The target was a flavodoxin domain-containing protein from Lactococcus lactis.

Target sequence: MRTLIAYAGKTGNTAKCARKLAIHLNQVTLVDLNAEVVNPKDFDAVIVASPVYSHKFERSVGSFLKKYQEILQTKPFAAFVTMVEYDSFTKVIKKEIAEPLRKKAVAIANFGGEVNNSTPFN

Starting nanobody, numbered sequentially along the chain: QVQLAESGGGLVQAGGSLRLSCAASGRGVRLMLMGWFRQAPGKERDFVAGITISSGSTYYADSVKGRFTITRDNYKNTLYLQMDSLKPEDTAVYYCKGLVENYRTGRDFVVWGQGTLVTVSS

Co-folded model of the target and the binder:
Amino acid sequence: MRTLIAYAGKTGNTAKCARKLAIHLNQVTLVDLNAEVVNPKDFDAVIVASPVYSHKFERSVGSFLKKYQEILQTKPFAAFVTMVEYDSFTKVIKKEIAEPLRKKAVAIANFGGEVNNSTPFN
Amino acid sequence: QVQLAESGGGLVQAGGSLRLSCAASGRGVRLMLMGWFRQAPGKERDFVAGITISSGSTYYADSVKGRFTITRDNYKNTLYLQMDSLKPEDTAVYYCKGLVENYRTGRDFVVWGQGTLVTVSS
Repeated sequence: MRTLIAYAGKTGNTAKCARKLAIHLNQVTLVDLNAEVVNPKDFDAVIVASPVYSHKFERSVGSFLKKYQEILQTKPFAAFVTMVEYDSFTKVIKKEIAEPLRKKAVAIANFGGEVNNSTPFN
Repeated sequence: QVQLAESGGGLVQAGGSLRLSCAASGRGVRLMLMGWFRQAPGKERDFVAGITISSGSTYYADSVKGRFTITRDNYKNTLYLQMDSLKPEDTAVYYCKGLVENYRTGRDFVVWGQGTLVTVSS
């Protein structure tokens, strides 16, 4: 299963978490959406990740979700954020991920400053 | 360009031990994470163990916890997998995996070794 991890900010906590998740995955491609374009059509499963500041995803991640909403709904989908304001997690997710995609997601999590060892597609 | 070379596979009786080695070589990249995967006949390649290079944090599949130990020798740039209390179900081709960053472009990519066969007889 070819998995895309599309994230923002290769020098931040989100990238560190994405890399740690990648160690557990057989076939994985990591893309920093601030630096590269990628079409999720080319993958079997998609993980999207963003830091959250001021209750918003990075622009590149938000744009990716909007542009590819239809394709993402046809595939196993997961998301994570790195945010310190834990109480706002549900509100941010409802705002930034459209309901059809949010309801179909295998997992949506906040890693804060810590990497979770679980993988969404094991 | 990075290359991974596994060694140390072989035939061993159940309850026995083996130590696998993975030598990493190459230029122009930074090694971020390393790990071991295995592929039994007719199955997908599954995660076994992983280690982060910067922190030394280790991760293990539940099936090998307490029996396998992943370590790394920084001087030799070599990853090890100590496999104790081997069982017939551990029979597989074992692959070394690296997550690397090209330090010119900042892009992350995965590299695989060629594999080393481990056979555990009952």

All structures and effects on binding described here were computational predictions, and none was measured.

## Mutant 1: positions 51 and 59

The binder's CDR2 received leucine in place of Ile51 and glutamine in place of Tyr59. Ile51 had grazed target Ile23, while Tyr59 had rested against target His24 and Asn117. Bearing these mutations, the binder was predicted to bind far less strongly than the starting design, which remained the current lead. No reliable complex emerged. Losing the aromatic ring may have mattered, but the two changes could not be separated.

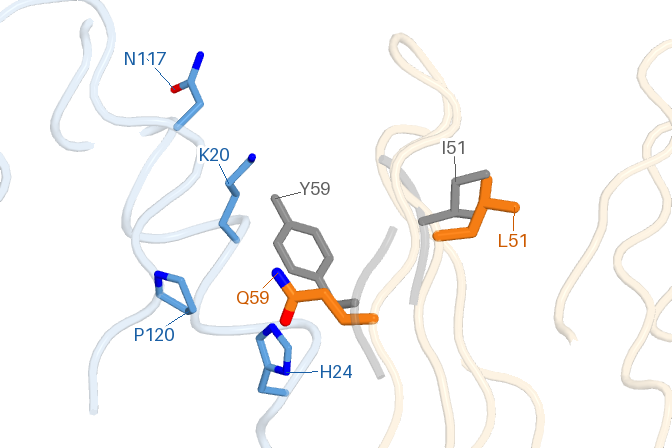
Gln59 and Leu51 near target Lys20, His24 and Asn117, with old side chains gray, new ones orange and target residues blue. These views use one predicted model apiece and draw its polar contacts as dashes; a bond that most other predictions lack is treated as absent in the text.

## Mutant 2: positions 59 and 110

Lysine went in place of the binder's Tyr59, the neighbor of target His24, and phenylalanine in place of CDR3 Val110, which had brushed target Val28. Placed in the current lead, the pair shifted predicted binding very unfavorably, leaving no dependable arrangement of the chains. Lysine may have been repelled by target Lys20, or phenylalanine may have been too bulky.

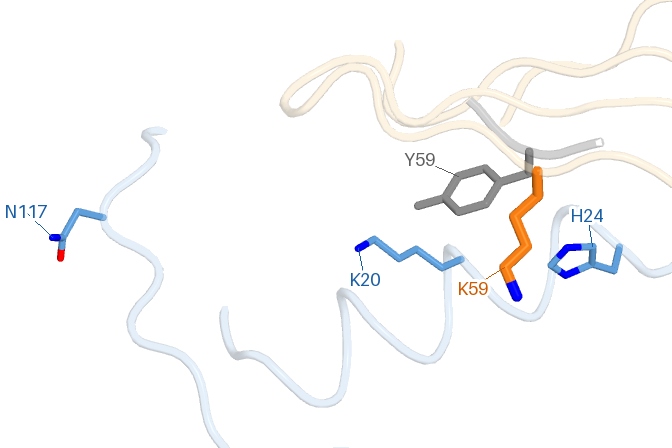
Lysine in place of Tyr59, with target Lys20, His24 and Asn117.

## Mutant 3: positions 50 and 52

CDR2 took aspartate in place of Gly50, which had lightly touched target Ile23, and serine in place of Thr52, which had no steady contact. This mutant was classed as sharply lowering predicted affinity, and its placement on the target was uncertain. A carboxylate beside the hydrophobic Ile23 would plausibly be costly to bury.

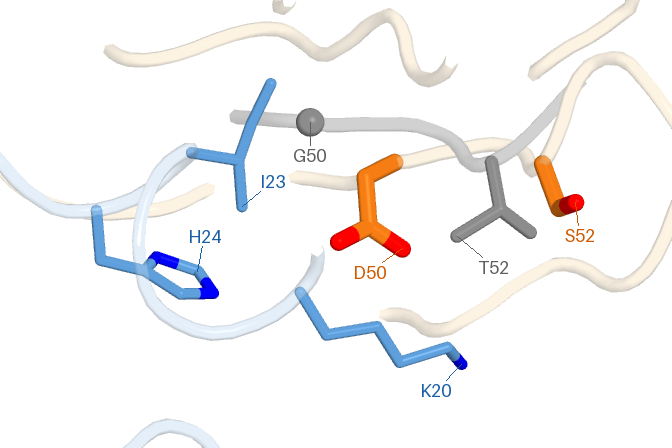
Asp50 and Ser52, with target Lys20, Ile23 and His24.

## Mutant 4: positions 33 and 108

The binder carried alanine in place of CDR1 Leu33 and glutamate in place of CDR3 Asp108. Leu33 had packed against Arg19 and Ile23 on a target helix, and Asp108 had formed a salt bridge with Arg19. In predicted binding, this mutant was about the same as the current lead and was not kept.

Ala33 retained only the Ile23 contact. The longer Glu108 bridged to target Lys10 and Arg19, packed against Arg19 and Leu30, and made a backbone hydrogen bond with Leu30. Gains there may have offset lost packing elsewhere.

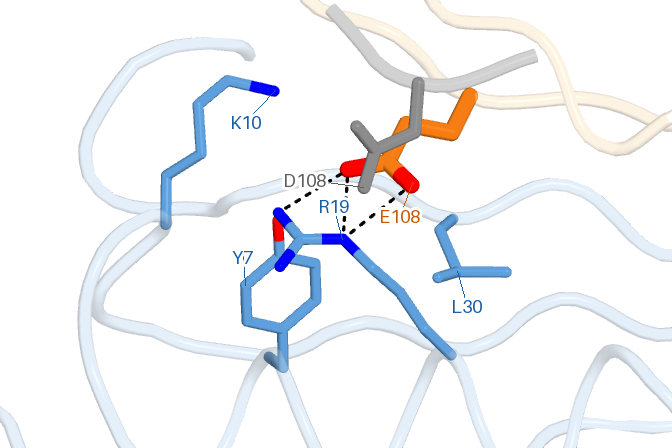
Glutamate in place of Asp108, with target Lys10, Arg19 and Leu30.

## Mutant 5: positions 59 and 107

Valine stood in place of the binder's Tyr59 and glutamine in place of CDR3 Arg107. The tyrosine had contacted target His24 and Asn117, and the arginine had paired with target Glu36. The modelled interface was much less stable, with no trustworthy binding geometry. A ring and a charge had gone together, so neither loss could be singled out.

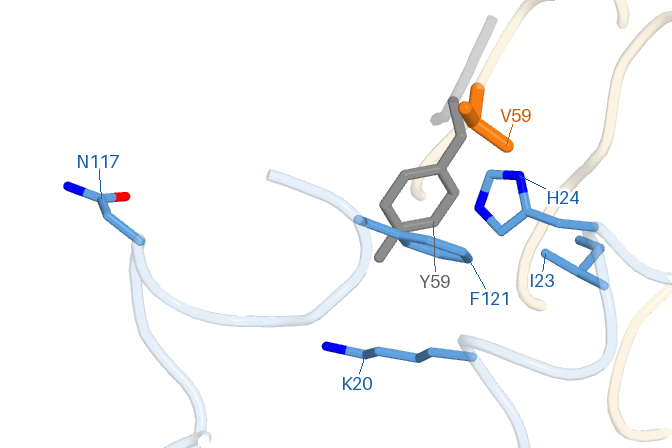
Valine in place of Tyr59, with target Ile23, His24 and Asn117.

## Mutant 6: positions 33 and 108

The mutations were valine in place of the binder's Leu33, which had lain against target Arg19 and Ile23, and glycine in place of Asp108, the charged partner of Arg19. The mutant looked like a far worse binder in the prediction, which gave no credible complex. Because mutant 4 had tolerated a smaller residue at 33, the missing acid and the added flexibility of glycine were the likelier causes.

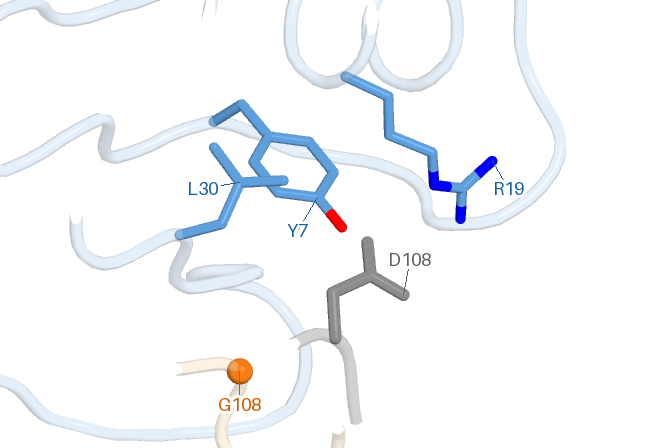
Glycine in place of Asp108, with target Tyr7, Arg19 and Leu30.

## Mutant 7: positions 105 and 110

CDR3 received isoleucine in place of Thr105, which had no steady contact, and threonine in place of Val110, which had skimmed target Val28. With these mutations the binder was predicted to bind more strongly, and it became the current lead.

Ile105 only grazed target Glu36. Thr110 packed against target Gln27 and hydrogen-bonded to the Val28 backbone through both its main chain and its side chain. The binder's Gly106 also gained a backbone bond with target Asp32. Threonine resembles valine in shape but offers a hydroxyl, which probably helped fasten CDR3 along this target strand, although Ile105 may have contributed.

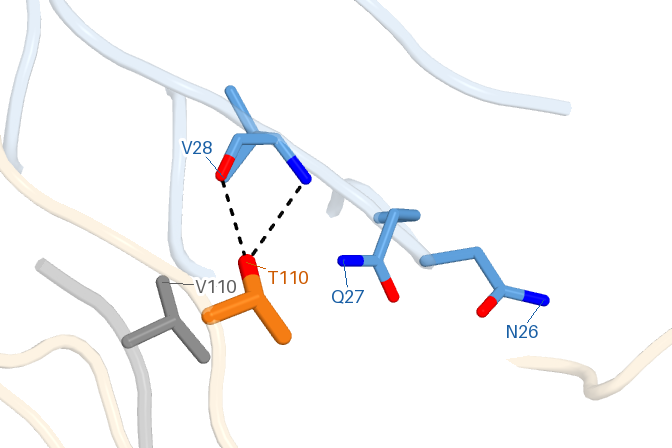
Threonine in place of Val110, with target Asn26, Gln27 and Val28.

## Mutant 8: positions 107 and 108

Glutamine went in place of the binder's Arg107 and phenylalanine in place of Asp108. In the current lead, Arg107 had contacted target Val31, Glu36 and the Val37 backbone, while Asp108 had engaged target Arg19 and Leu30. The pair shifted computed binding very unfavorably, and the binder could not be placed reliably. Removing the charged partners of both Glu36 and Arg19 was a plausible cause.

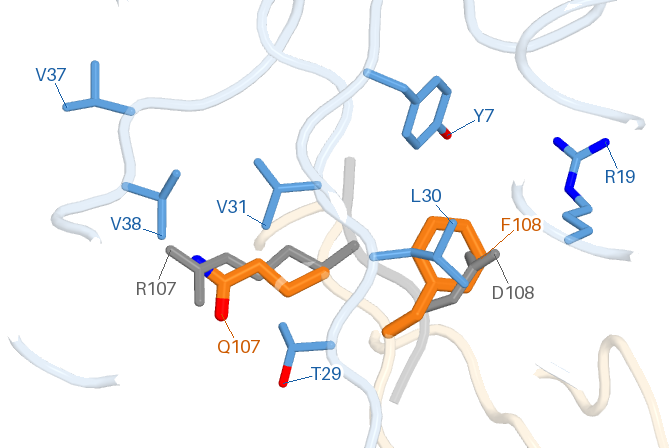
Gln107 and Phe108, with target Arg19, Leu30, Val31 and Val37.

## Mutant 9: positions 59 and 106

The binder took arginine in place of Tyr59, by then packed against target Ile23 and His24, and proline in place of Gly106, which had bonded to the backbone of target Asp32. This mutant was predicted to lower affinity.

Arg59 kept the packing but brought positive charge close to target Lys20. Pro106, which lacks an amide hydrogen, lost the Asp32 bond and merely brushed target Glu36. Either defect could have accounted for the decline.

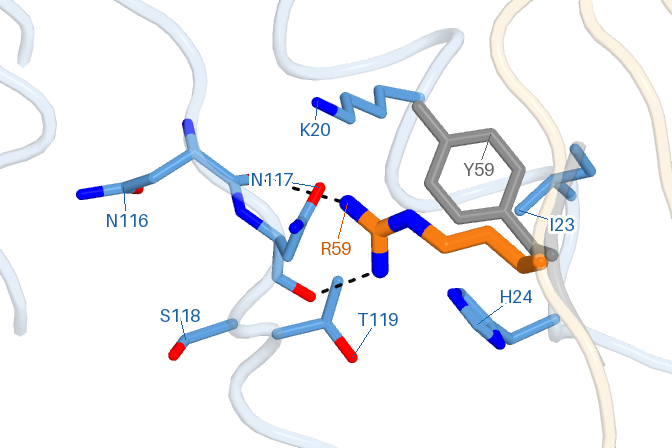
Arginine in place of Tyr59, with target Lys20, Ile23 and His24.

## Mutant 10: positions 59 and 99

Arginine in place of the binder's Tyr59, which had covered target Ile23 and His24, was combined with valine in place of CDR3 Leu99, which had packed against target Leu30. This was a far weaker predicted binder than the current lead, with no convincing complex. Shortening Leu99 may have compounded repulsion from target Lys20.

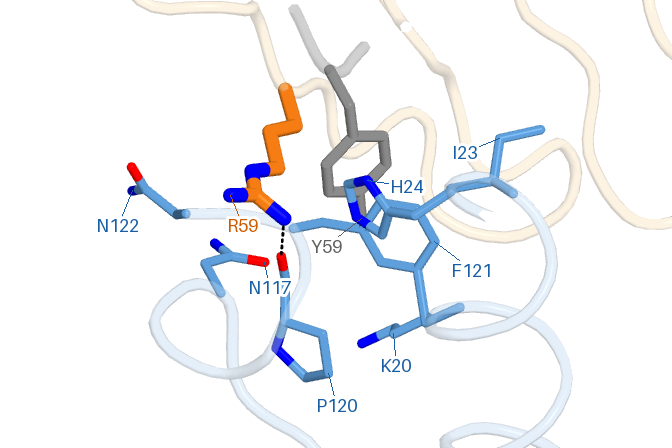
Arginine in place of Tyr59, with target Lys20, Ile23, His24 and Asn117.

## Mutant 11: positions 33 and 108

Serine stood in place of the binder's Leu33, then touching target Ala22 and Ile23, and glutamate in place of Asp108, the partner of target Arg19 and Leu30. The modelled interface was much more stable, and this mutant became the current lead.

Ser33 touched only Ile23. Glu108 preserved the salt bridge and the Leu30 contacts while adding packing against Arg19, and the binder's Lys97 gained a hydrogen bond to the Ile23 backbone. Glutamate's extra reach may have improved the fit. The similar mutant 4 had been neutral, however, so serine or the mutations inherited from mutant 7 probably mattered too.

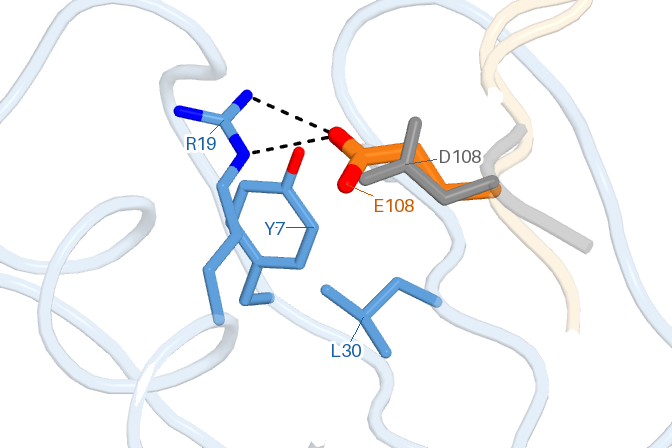
Glutamate in place of Asp108, with target Tyr7, Arg19 and Leu30.

## Mutant 12: positions 105 and 110

CDR3 carried lysine in place of Ile105, which had grazed target Glu36, and leucine in place of Thr110, which had hydrogen-bonded to target Val28. In the prediction, this looked like a much worse binder than the current lead.

Lys105 made a backbone hydrogen bond to target Lys10. Leu110 packed against target Asn26, Gln27 and Val28 but lost the hydrogen bonds, and the binder's Trp112 lost its bond to Gln27. Nonpolar bulk apparently could not replace polar pairing with the strand.

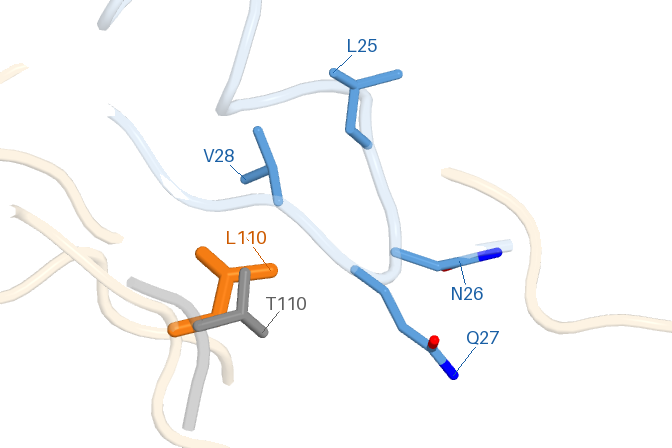
Leucine in place of Thr110, with target Asn26, Gln27 and Val28.

## Mutant 13: positions 52 and 107

The binder received isoleucine in place of Thr52, which had lightly touched target Ile23, and valine in place of Arg107, which had engaged target Val31, Glu36 and Val37. Bearing both mutations, it was expected to bind more strongly and became the current lead.

Ile52 packed against target Arg19 and Ile23, while the binder's Tyr59 lost contact with target His24. Val107 kept only packing against Glu36, so the salt bridge at 107 was dispensable here. Added hydrophobic contact with the helix was a likely source of the gain, though neither mutation was tested alone.

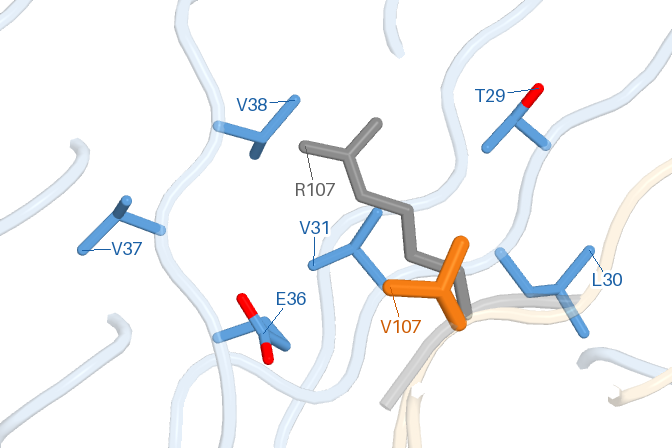
Valine in place of Arg107, with target Val31, Glu36 and Val37.

## Mutant 14: positions 107 and 110

Arginine returned in place of the binder's Val107, which had rested against target Glu36, and leucine went in place of Thr110, the hydrogen-bonding partner of target Val28. Together they shifted predicted binding very unfavorably.

Arg107 regained its salt bridge with Glu36, while the binder's Arg104 lost its own. Leu110 again packed without hydrogen-bonding, and the binder's Ser33 and Leu99 lost contact with target Ile23 and Leu30, respectively. Since earlier leads had accommodated Arg107, leucine was the stronger suspect.

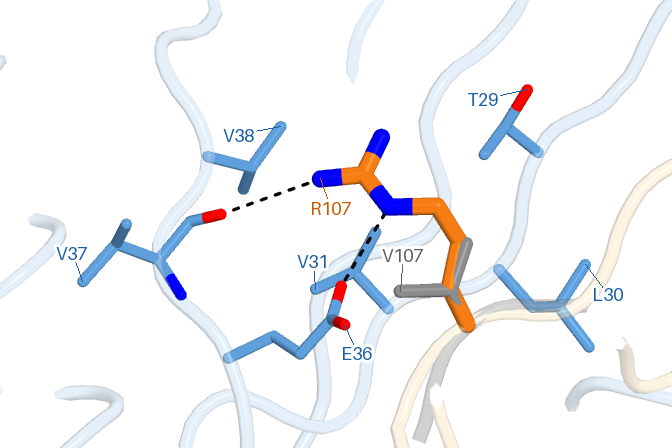
Arginine in place of Val107, with target Thr29, Val31, Glu36 and Val37.

## Mutant 15: positions 101 and 110

CDR3 took arginine in place of Glu101, which had brushed target Lys10, and alanine in place of Thr110, which had engaged target Gln27 and Val28. The mutant was classed as greatly lowering predicted affinity.

Arg101 lay close to the like-charged target Arg19. Ala110 kept the main-chain bond to Val28 but lost the side-chain bond and the Gln27 packing, and the binder's Arg104 lost its salt bridge to target Glu36. Repulsion and the missing hydroxyl may both have contributed.

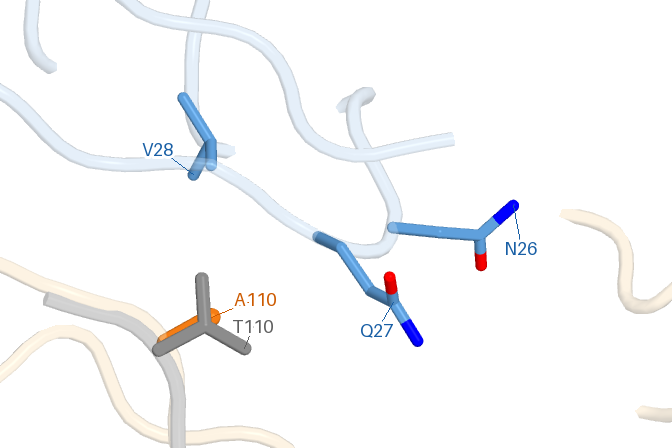
Alanine in place of Thr110, with target Asn26, Gln27 and Val28.

## The final design

Mutant 13 was the best design overall, with a confidently modelled interface and far better predicted binding than the start. It carried Ser33, Ile52, Ile105, Val107, Glu108 and Thr110.

Final sequence: QVQLAESGGGLVQAGGSLRLSCAASGRGVRLMSMGWFRQAPGKERDFVAGIIISSGSTYYADSVKGRFTITRDNYKNTLYLQMDSLKPEDTAVYYCKGLVENYRIGVEFTVWGQGTLVTVSS

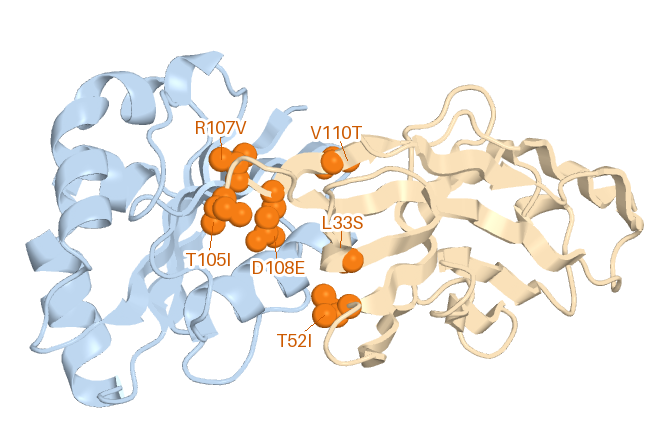
The final complex, with the target pale blue, the binder pale orange and side chains that differ from the start as orange spheres.

The predictions favored a binder that paired CDR3 with the target strand while covering the adjacent helix. Along the strand, binder positions 106, 108 and 110 made backbone bonds to target Asp32, Leu30 and Val28. Glycine suited 106, and threonine, with its hydroxyl, suited 110. Position 108 favored an acid facing target Arg19, with glutamate in the best designs. Valine sufficed at 107, with the binder's Arg104 pairing with target Glu36.

On the helix, the favored binder offered a small residue at 33, hydrophobic isoleucine at 52 and tyrosine at 59 around target Ile23. Its Leu99 covered target Leu30, while its unchanged Phe37, Arg45, Phe47, Lys97 and Trp112 held the target stretch from Ala22 to Gln27.

Because mutations came in pairs, the warnings remained inferences. The predictions disfavored positive charge near target Arg19 or Lys20, an acid at binder position 50, removal of the acid at 108, replacement of Tyr59, proline at 106, and side chains at 110 that could not hydrogen-bond to the target strand.